# Fitting a nanobody to a helical surface ringed with charge

A protein surface that mixes oily and charged groups asks two things of a binder: cover the nonpolar atoms closely, and avoid burying a charge without a partner. The helical site on the iron-only hydrogenase system regulator from Eubacteriales poses this problem, with methionine, leucine and glycine lying among acidic and basic side chains.

The target sequence: MSAEVENRIAVISIIIEELKNAGRINELLSENAEHIIGRMGIPHRHRDLSIICIVLDAPMDVVSSLSGKIGMIDGVTSKTVTGKKSYKNQKPF

The starting binder, a 121-residue nanobody: QVQLQESGGGLVQPGGSLRLSCAASGRLSSDYYVSWFRQAPGKEREFVAVANRRATKTFYADSVQGRFTVSRDDAKNTVYLQMNSLKPEDTAVYYCAIEDRSGGRIISTYWGQGTQVTVSA

Structure prediction before any mutation:
């Protein structure tokens, strides 16, 4: 990646309907934990599914790659919304 | 250290096909992702496709879905991007990237040098 990378804000909504694949989702999120600024999870056991929403502050390459890796998992539905504004890669504090 | 080399780019007419190759040398773990990105002049680099190590699971950007296919050759440790029904909008430098992983952690991300694809009427 280049030394001058700009970040975007993105939201990924994930519905896991084949819970055997939840472990793979959690691995992907853990691998990108440094870019996740918010996360909500609902284990909806009544219907044997789980719902996850994450908020990212990350380069678009990272957002796109994570979205694609999630999208290739069977029994998972996801959608990614990306903000239009870019931010210079600097500490949030 | 892992080195990646893309090849197979060139000049092609609209509607034509090209197959890009990404050859990896060096040691990779048993668990990695291969991705393709592209960058047109004056534009941000954009995602094209991602696959797991064996290319049994894949995902494509909407702009290439149904036209591009990732595959691999186990014997050659090479991943391919088959590009069909090419359009002028596909003109870009194409990069492969490998995210090498172990134990649920990214060890390293490696990038190739890129290969030029030009689709011109």
């Amino acid at each position: 990646m280049s030394a001058e990378v700009e970040n975007r804000i993105a939201v990924i909504s994930i519905i896991i309907e084949e819970l055997k694949n939840a472990g793979r989702i959690n691995e992907l999120l853990s691998e990108n934990a440094e870019h996740i600024i918010g996360r909500m999870g609902i284990p909806h056991r009544h219907r044997d599914l789980s719902i996850i929403c994450i908020v990212l502050d990350a380069p678009m390459d990272v957002v796109s790659s994570l979205s694609g890796k999630i999208g290739m998992i069977d029994g998972v539905t996801s959608k990614t919304v990306t903000g239009k504004k870019s931010y210079k890669n600097q500490k949030p504090f | 250290q892992v080195q990646l080399q893309e090849s197979g780019g060139g000049l092609v007419q609209p509607g034509g096909s090209l197959r890009l190759s990404c050859a990896a040398s060096g040691r990779l773990s048993s668990d990695y992702y291969v991705s393709w990105f592209r960058q047109a002049p004056g534009k941000e680099r954009e995602f094209v496709a991602v696959a797991n190590r064996r290319a049994t699971k894949t995902f494509y950007a909407d702009s290439v879905q149904g036209r591009f296919t990732v595959s691999r050759d186990d014997a050659k440790n090479t991943v391919y991007l088959q590009m069909n029904s090419l359009k002028p909008e596909d003109t870009a430098v194409y990069y492969c990237a490998i995210e090498d992983r172990s134990g649920g952690r990214i060890i390293s991300t490696y990038w190739g040098q890129g290969t030029q694809v030009t689709v011109s009427a």

All structures and binding effects here are model predictions, not experimental findings. Residues are numbered sequentially along each chain, without an antibody numbering scheme.

The nanobody meets the target with its three binding loops, CDR1 to CDR3, and part of its framework. Each trial makes substitutions in the running best, which at first is the starting binder.

## 1. Tyr33, Phe59 and Glu99

Does a variant with asparagine in place of Tyr33, histidine in place of Phe59 and lysine in place of Glu99 outperform the running best? No, it is predicted to bind far worse.

The two original aromatic rings flank the target's Met72, while Glu99 forms a salt bridge with its Lys69. The variant has no reliable pose. Polar replacements plausibly weaken the packing and lysine would face a like charge, but these effects cannot be separated.

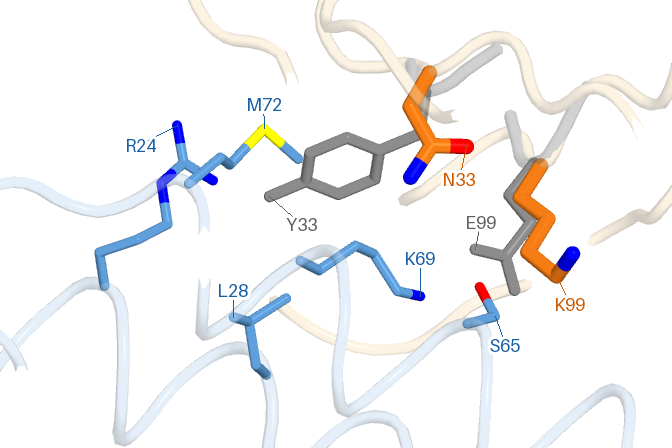
Asparagine at 33 and lysine at 99, overlaid on the earlier pose, with old side chains gray, new ones orange and target residues, including Leu28, Lys69 and Met72, blue. Dashes in these pictures mark polar contacts in a single prediction; some don't hold up in repeat predictions, and the text doesn't count them.

## 2. Thr58 and Phe59

Is binding better with arginine in place of Thr58 and methionine in place of Phe59, or not? It is not: predicted binding is worse.

In CDR2, Thr58 only grazes the target's Met72, whereas Phe59 lies against its Gly68, Gly71 and Met72. Glycines leave a helix's backbone exposed, and flexible methionine may cover it less well than a flat ring, though the variant's placement is uncertain.

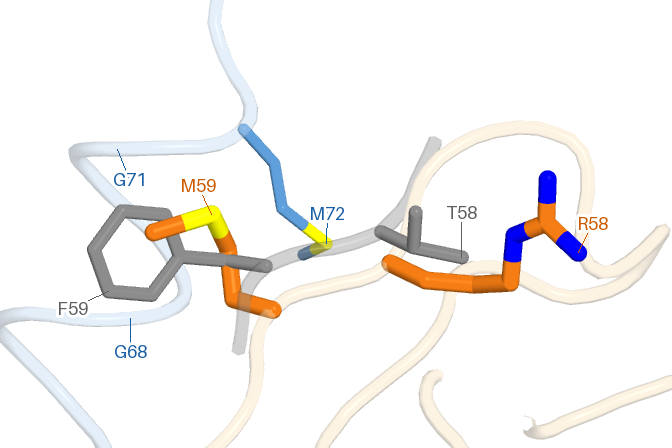
Arginine at 58 and methionine at 59, with the target's Gly68, Gly71 and Met72.

## 3. Phe59 and Arg101

How is binding affected by aspartate in place of Phe59 and glutamine in place of Arg101? Negatively, and by a large predicted margin.

Arg101 in CDR3 forms salt bridges with the target's Glu27 and Glu31, which neutral glutamine cannot do. Aspartate would meanwhile bring a charge to the glycine patch. No dependable structure emerges, and either substitution could be responsible.

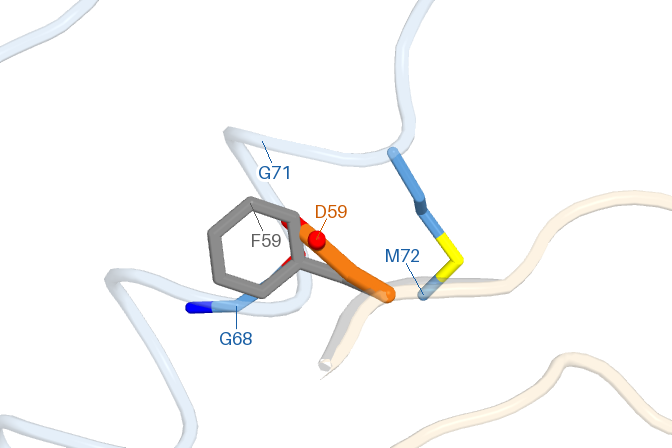
Aspartate at 59, overlaid on the earlier pose, with the target's Gly68, Gly71 and Met72.

## 4. Lys57 and Glu99

Where does a variant with histidine in place of Lys57 and serine in place of Glu99 stand against the running best? Far behind it in predicted binding.

Lys57 rests on the target's Met72 and pairs with its Asp74, and Glu99 pairs with its Lys69. The new contacts are unresolved, but serine and a mostly neutral histidine would probably forfeit both salt bridges.

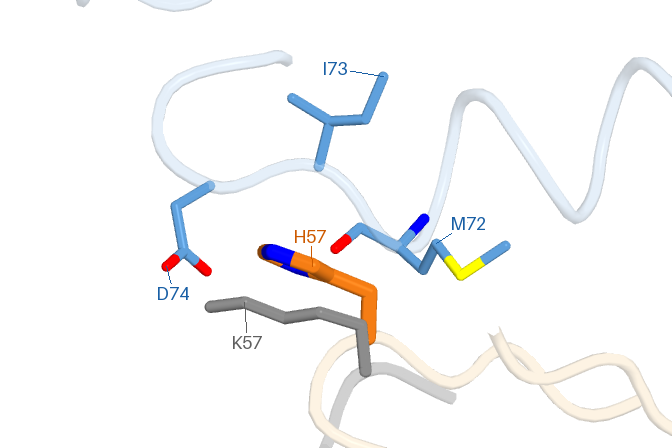
Histidine at 57, overlaid on the earlier pose, with the target's Met72, Ile73 and Asp74.

## 5. Phe59

What does leucine in place of Phe59 do to complex formation? Complex formation is predicted to be strongly disfavored.

This trial isolates position 59. Leucine is hydrophobic too, yet the variant cannot be placed with confidence. The shallow patch at the target's Gly68, Gly71 and Met72 seems to need phenylalanine's shape as well as its oiliness.

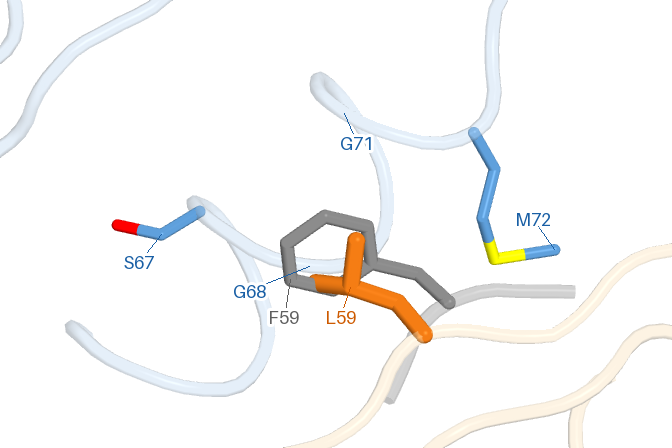
Leucine at 59, with the target's Ser67, Gly68, Gly71 and Met72.

## 6. Asn52 and Arg105

True or false: serine in place of Asn52, together with leucine in place of Arg105, favors binding? False, as modelled binding is far worse.

Asn52 just brushes the target's Met72, and Arg105 its Glu31. Such faint contacts do not explain the loss, and the variant has no clear pose. Removing a positive charge near an acidic surface is one possible cause.

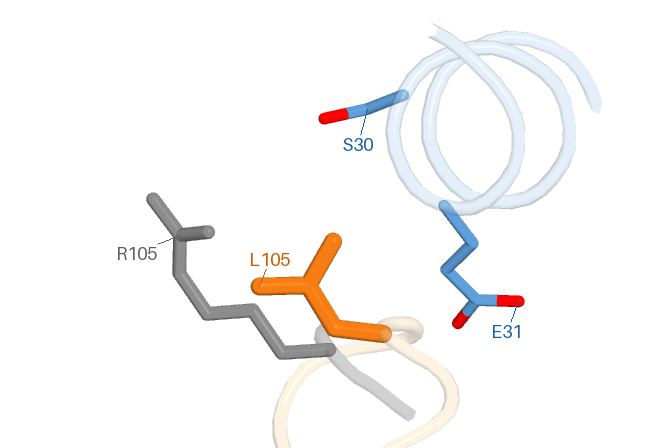
Leucine at 105, overlaid on the earlier pose, with the target's Ser30 and Glu31.

## 7. Tyr33 and Gly104

Does a variant with valine in place of Tyr33 and threonine in place of Gly104 outperform the running best? No, it is predicted to underperform.

Tyr33 in CDR1 spans the target's Leu28, Lys69 and Met72, while Gly104 hardly reaches its Glu27 and Glu31. Valine may be too short to replace that packing, though no trustworthy pose confirms it. The starting binder remains the running best.

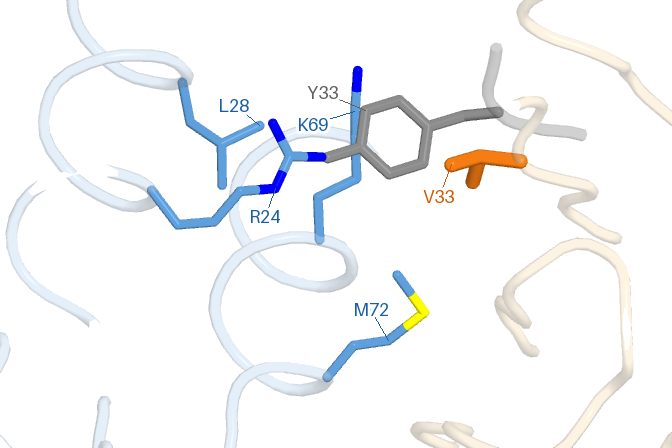
Valine at 33, with the target's Arg24, Leu28, Lys69 and Met72.

## 8. Glu99 and Ser108

Is binding better with aspartate in place of Glu99 and alanine in place of Ser108, or not? Better, yes, in the prediction, and both substitutions carry forward.

The shorter acid keeps the salt bridge to the target's Lys69, and position 108 has no lasting contact before or after. Elsewhere, the binder's Phe47 gains packing against target Gly68, while its Lys57 slips off target Met72. The interface may settle differently, but neither substitution can be credited alone.

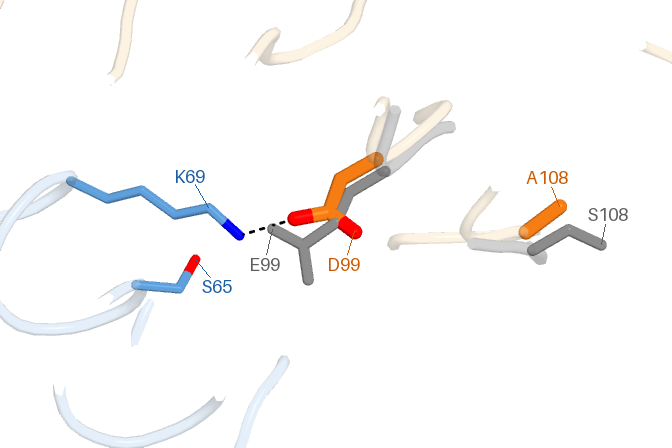
Aspartate at 99 and alanine at 108, with the target's Ser65 and Lys69.

## 9. Arg54 and Thr109

How is binding affected by alanine in place of Arg54 and lysine in place of Thr109? Positively, according to the model, so both join the running best.

Neither position touches the target consistently, before or after, so contacts do not explain the gain. Moving a positive charge from CDR2 to CDR3 might help at longer range.

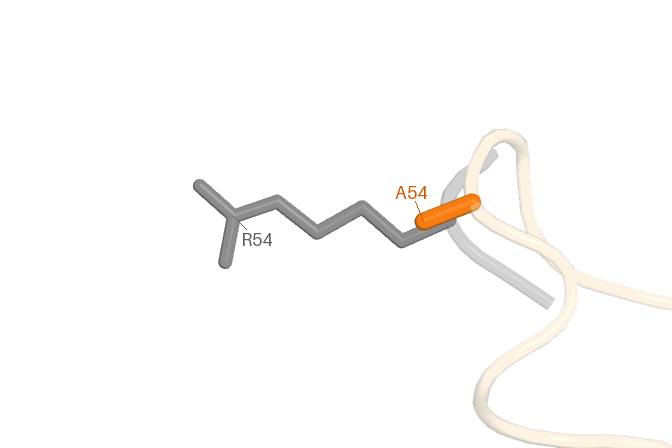
Alanine at 54, with no target residue near enough to be drawn.

## 10. Ala51, Phe59 and Arg101

Where does the binder stand with glycine in place of Ala51, tryptophan in place of Phe59 and asparagine in place of Arg101? Far behind the running best in computed binding.

Ala51 only skims the target's Met72, but Phe59 covers the glycine patch and Arg101 bridges to the target's Glu27 and Glu31. With no settled pose, an oversized ring, lost salt bridges and a looser backbone are all possible causes.

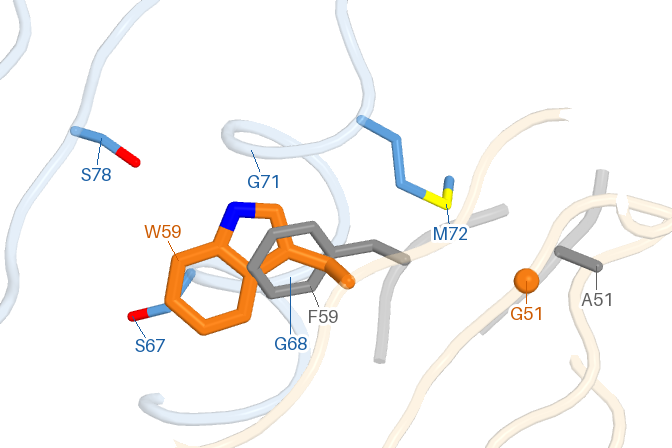
Glycine at 51 and tryptophan at 59, with target residues including Gly68, Gly71 and Met72.

## 11. Arg105

True or false: isoleucine in place of Arg105 favors binding? False, since it is predicted to disfavor binding sharply.

Arginine's marginal contact with the target's Glu31 does not account for this, and the variant's contacts are uncertain. Together with trial 6, the result suggests that a hydrophobic residue here costs either electrostatic attraction or a useful loop shape.

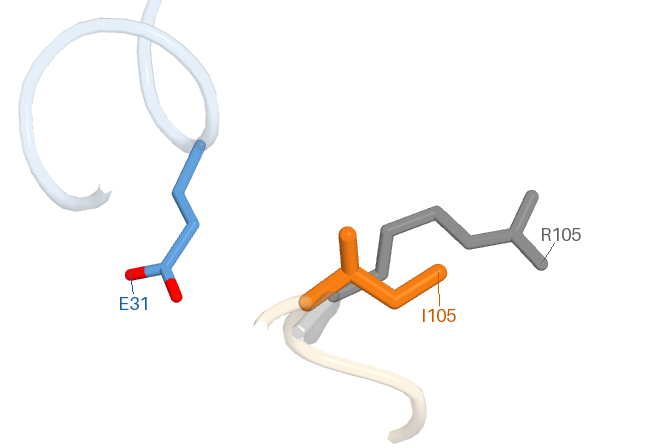
Isoleucine at 105, with the target's Glu31.

## 12. Arg101

What does tryptophan in place of Arg101 do to complex formation? Complex formation is predicted to be favored, and the tryptophan is kept.

Arginine pairs with the target's Glu27 and Glu31 but also sits near its positively charged Arg24. Tryptophan instead lies against the target's Arg24, Glu27 and Leu28. The pose shifts: the binder's Asp31 gains a salt bridge to target Arg24, and its Phe37 and Phe47 reach target Ser65.

Broad packing and relief from repulsion seem to outweigh the lost bridges. Glutamine and asparagine also remove the charge in trials 3 and 10, but they offer less surface and come with Phe59 substitutions.

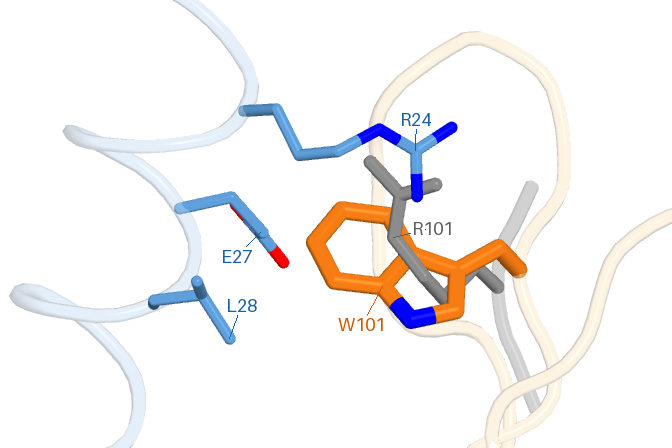
Tryptophan at 101, with the old binder overlaid on the new pose, beside the target's Arg24, Glu27 and Leu28.

## 13. Asp31, Tyr33 and Gly104

Does a variant with tyrosine in place of Asp31, leucine in place of Tyr33 and threonine in place of Gly104 outperform the running best? Yes, it is predicted to bind better, and all three carry forward.

Tyr31 trades a salt bridge with the target's Arg24 for packing against it. Leu33 gives up tyrosine's hydrogen bond to that arginine but still contacts the target's Lys69 and Met72. Thr104 settles against the target's Gly23 and Arg24.

Added packing may repay the lost polar contacts. Threonine also appears in trial 7, in a different background, so its own contribution is unknown.

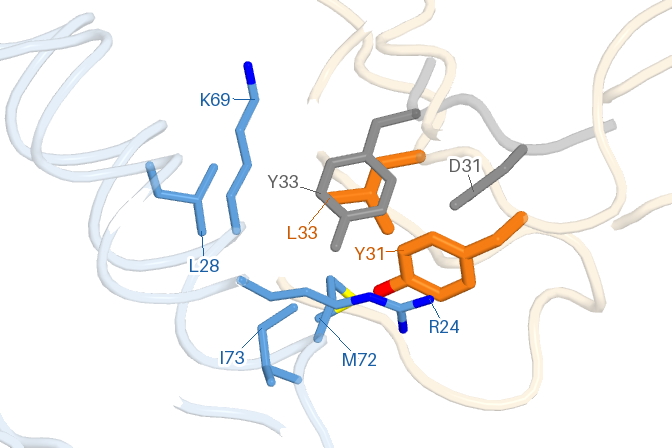
Tyrosine at 31 and leucine at 33, with target residues including Arg24, Lys69 and Met72.

## 14. Leu33 and Ser35

Is binding better with glutamine in place of Leu33 and glutamate in place of Ser35, or not? It is not: modelled binding is far worse.

Gln33 still touches the target's Lys69 and Met72. Glu35 adds a salt bridge to that lysine, which serine scarcely reaches, and a hydrogen bond to target Ser65. However, the binder's Arg105 loses its packing and salt bridge with target Glu27. That loss, plus the cost of stripping water from polar groups, may outweigh the new bonds.

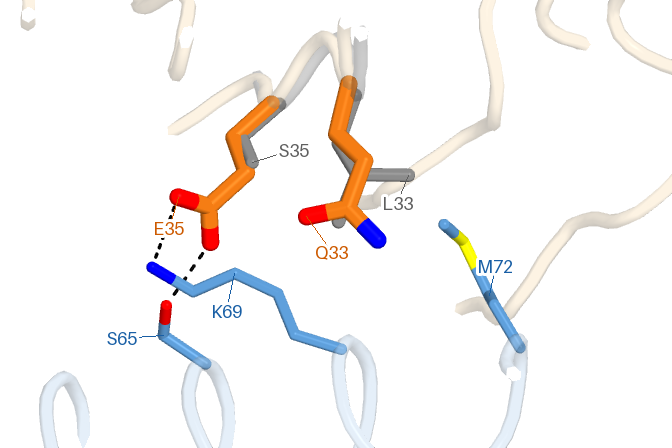
Glutamine at 33 and glutamate at 35, with the target's Ser65, Lys69 and Met72.

## 15. Lys57 and Lys109

How is binding affected by proline in place of Lys57 and arginine in place of Lys109? Very negatively, the model predicts.

Proline cannot reproduce the salt bridge to the target's Asp74 and may distort CDR2. Lys109 by now pairs with the target's Glu31, close to its Lys69. Arginine preserves that charge, making proline the likelier cause, although the variant's pose is undetermined.

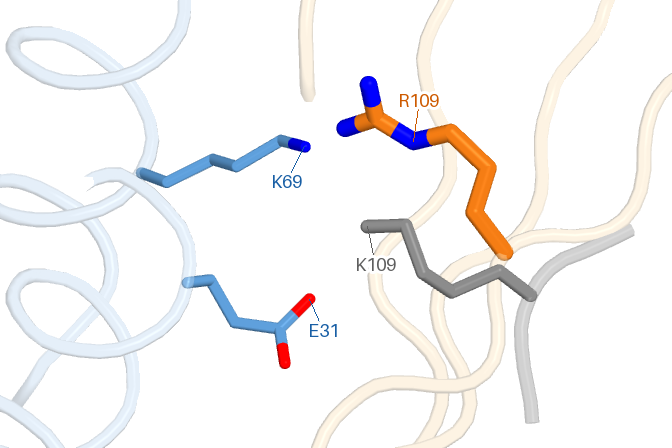
Arginine at 109, overlaid on the earlier pose, with the target's Glu31 and Lys69.

## 16. Lys57, Asp99 and Ile106

Where does the binder stand with asparagine in place of both Lys57 and Ile106, and glutamine in place of Asp99? Far behind the running best in predicted binding.

Neutral amides would give up the salt bridges to the target's Asp74 and Lys69. Ile106 packs against the target's Glu27 and Glu31, with a backbone hydrogen bond to the former, and asparagine may fit there less well. No convincing pose is available to distinguish these costs.

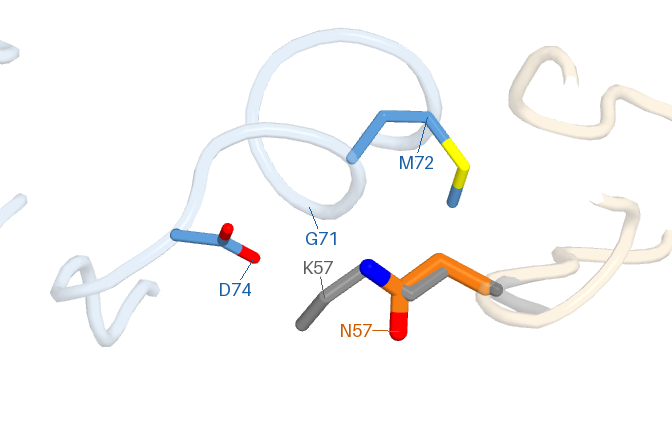
Asparagine at 57, overlaid on the earlier pose, with the target's Gly71, Met72 and Asp74.

## What this target wants from a binder

The best design overall comes from trial 13 and is predicted to bind far better than the start. Its new residues are Tyr31, Leu33, Ala54, Asp99, Trp101, Thr104, Ala108 and Lys109.

Its sequence: QVQLQESGGGLVQPGGSLRLSCAASGRLSSYYLVSWFRQAPGKEREFVAVANRAATKTFYADSVQGRFTVSRDDAKNTVYLQMNSLKPEDTAVYYCAIDDWSGTRIIAKYWGQGTQVTVSA

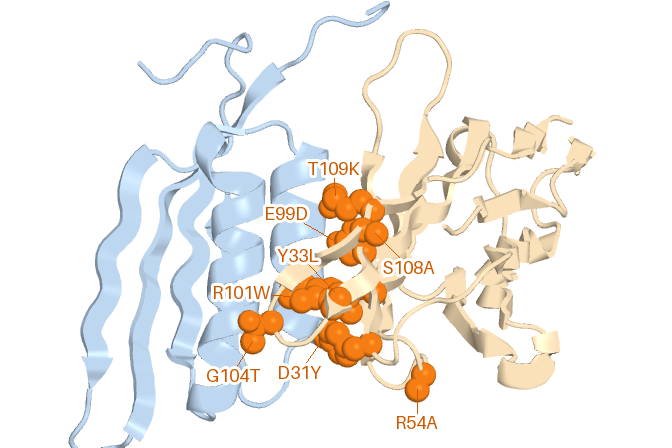
The final complex, with the target pale blue, the binder pale orange and side chains that differ from the start as orange spheres.

The predictions favor well-fitted aromatic rings: phenylalanine at binder position 59 over the target's Gly68, and tryptophan at 101 against its Arg24, Glu27 and Leu28. They also favor keeping Arg105, which ends up paired with target Glu27. Single substitutions support all three choices.

Combined substitutions suggest a sizeable hydrophobic side chain at 33 against the target's Lys69 and Met72, an acid at 99 for its Lys69, and lysine at 57 for its Asp74. The binder's framework contacts go untested, including Phe37, Arg45 and Phe47 around target Asp61.

The predictions argue against replacing Phe59, putting aliphatic side chains at 105, or removing the charges at 57 and 99. Polar amides at 33 also appear only in poorer variants. An extra salt bridge is no guarantee of better modelled binding, and near the target's Arg24, the favored designs trade salt bridges for packing.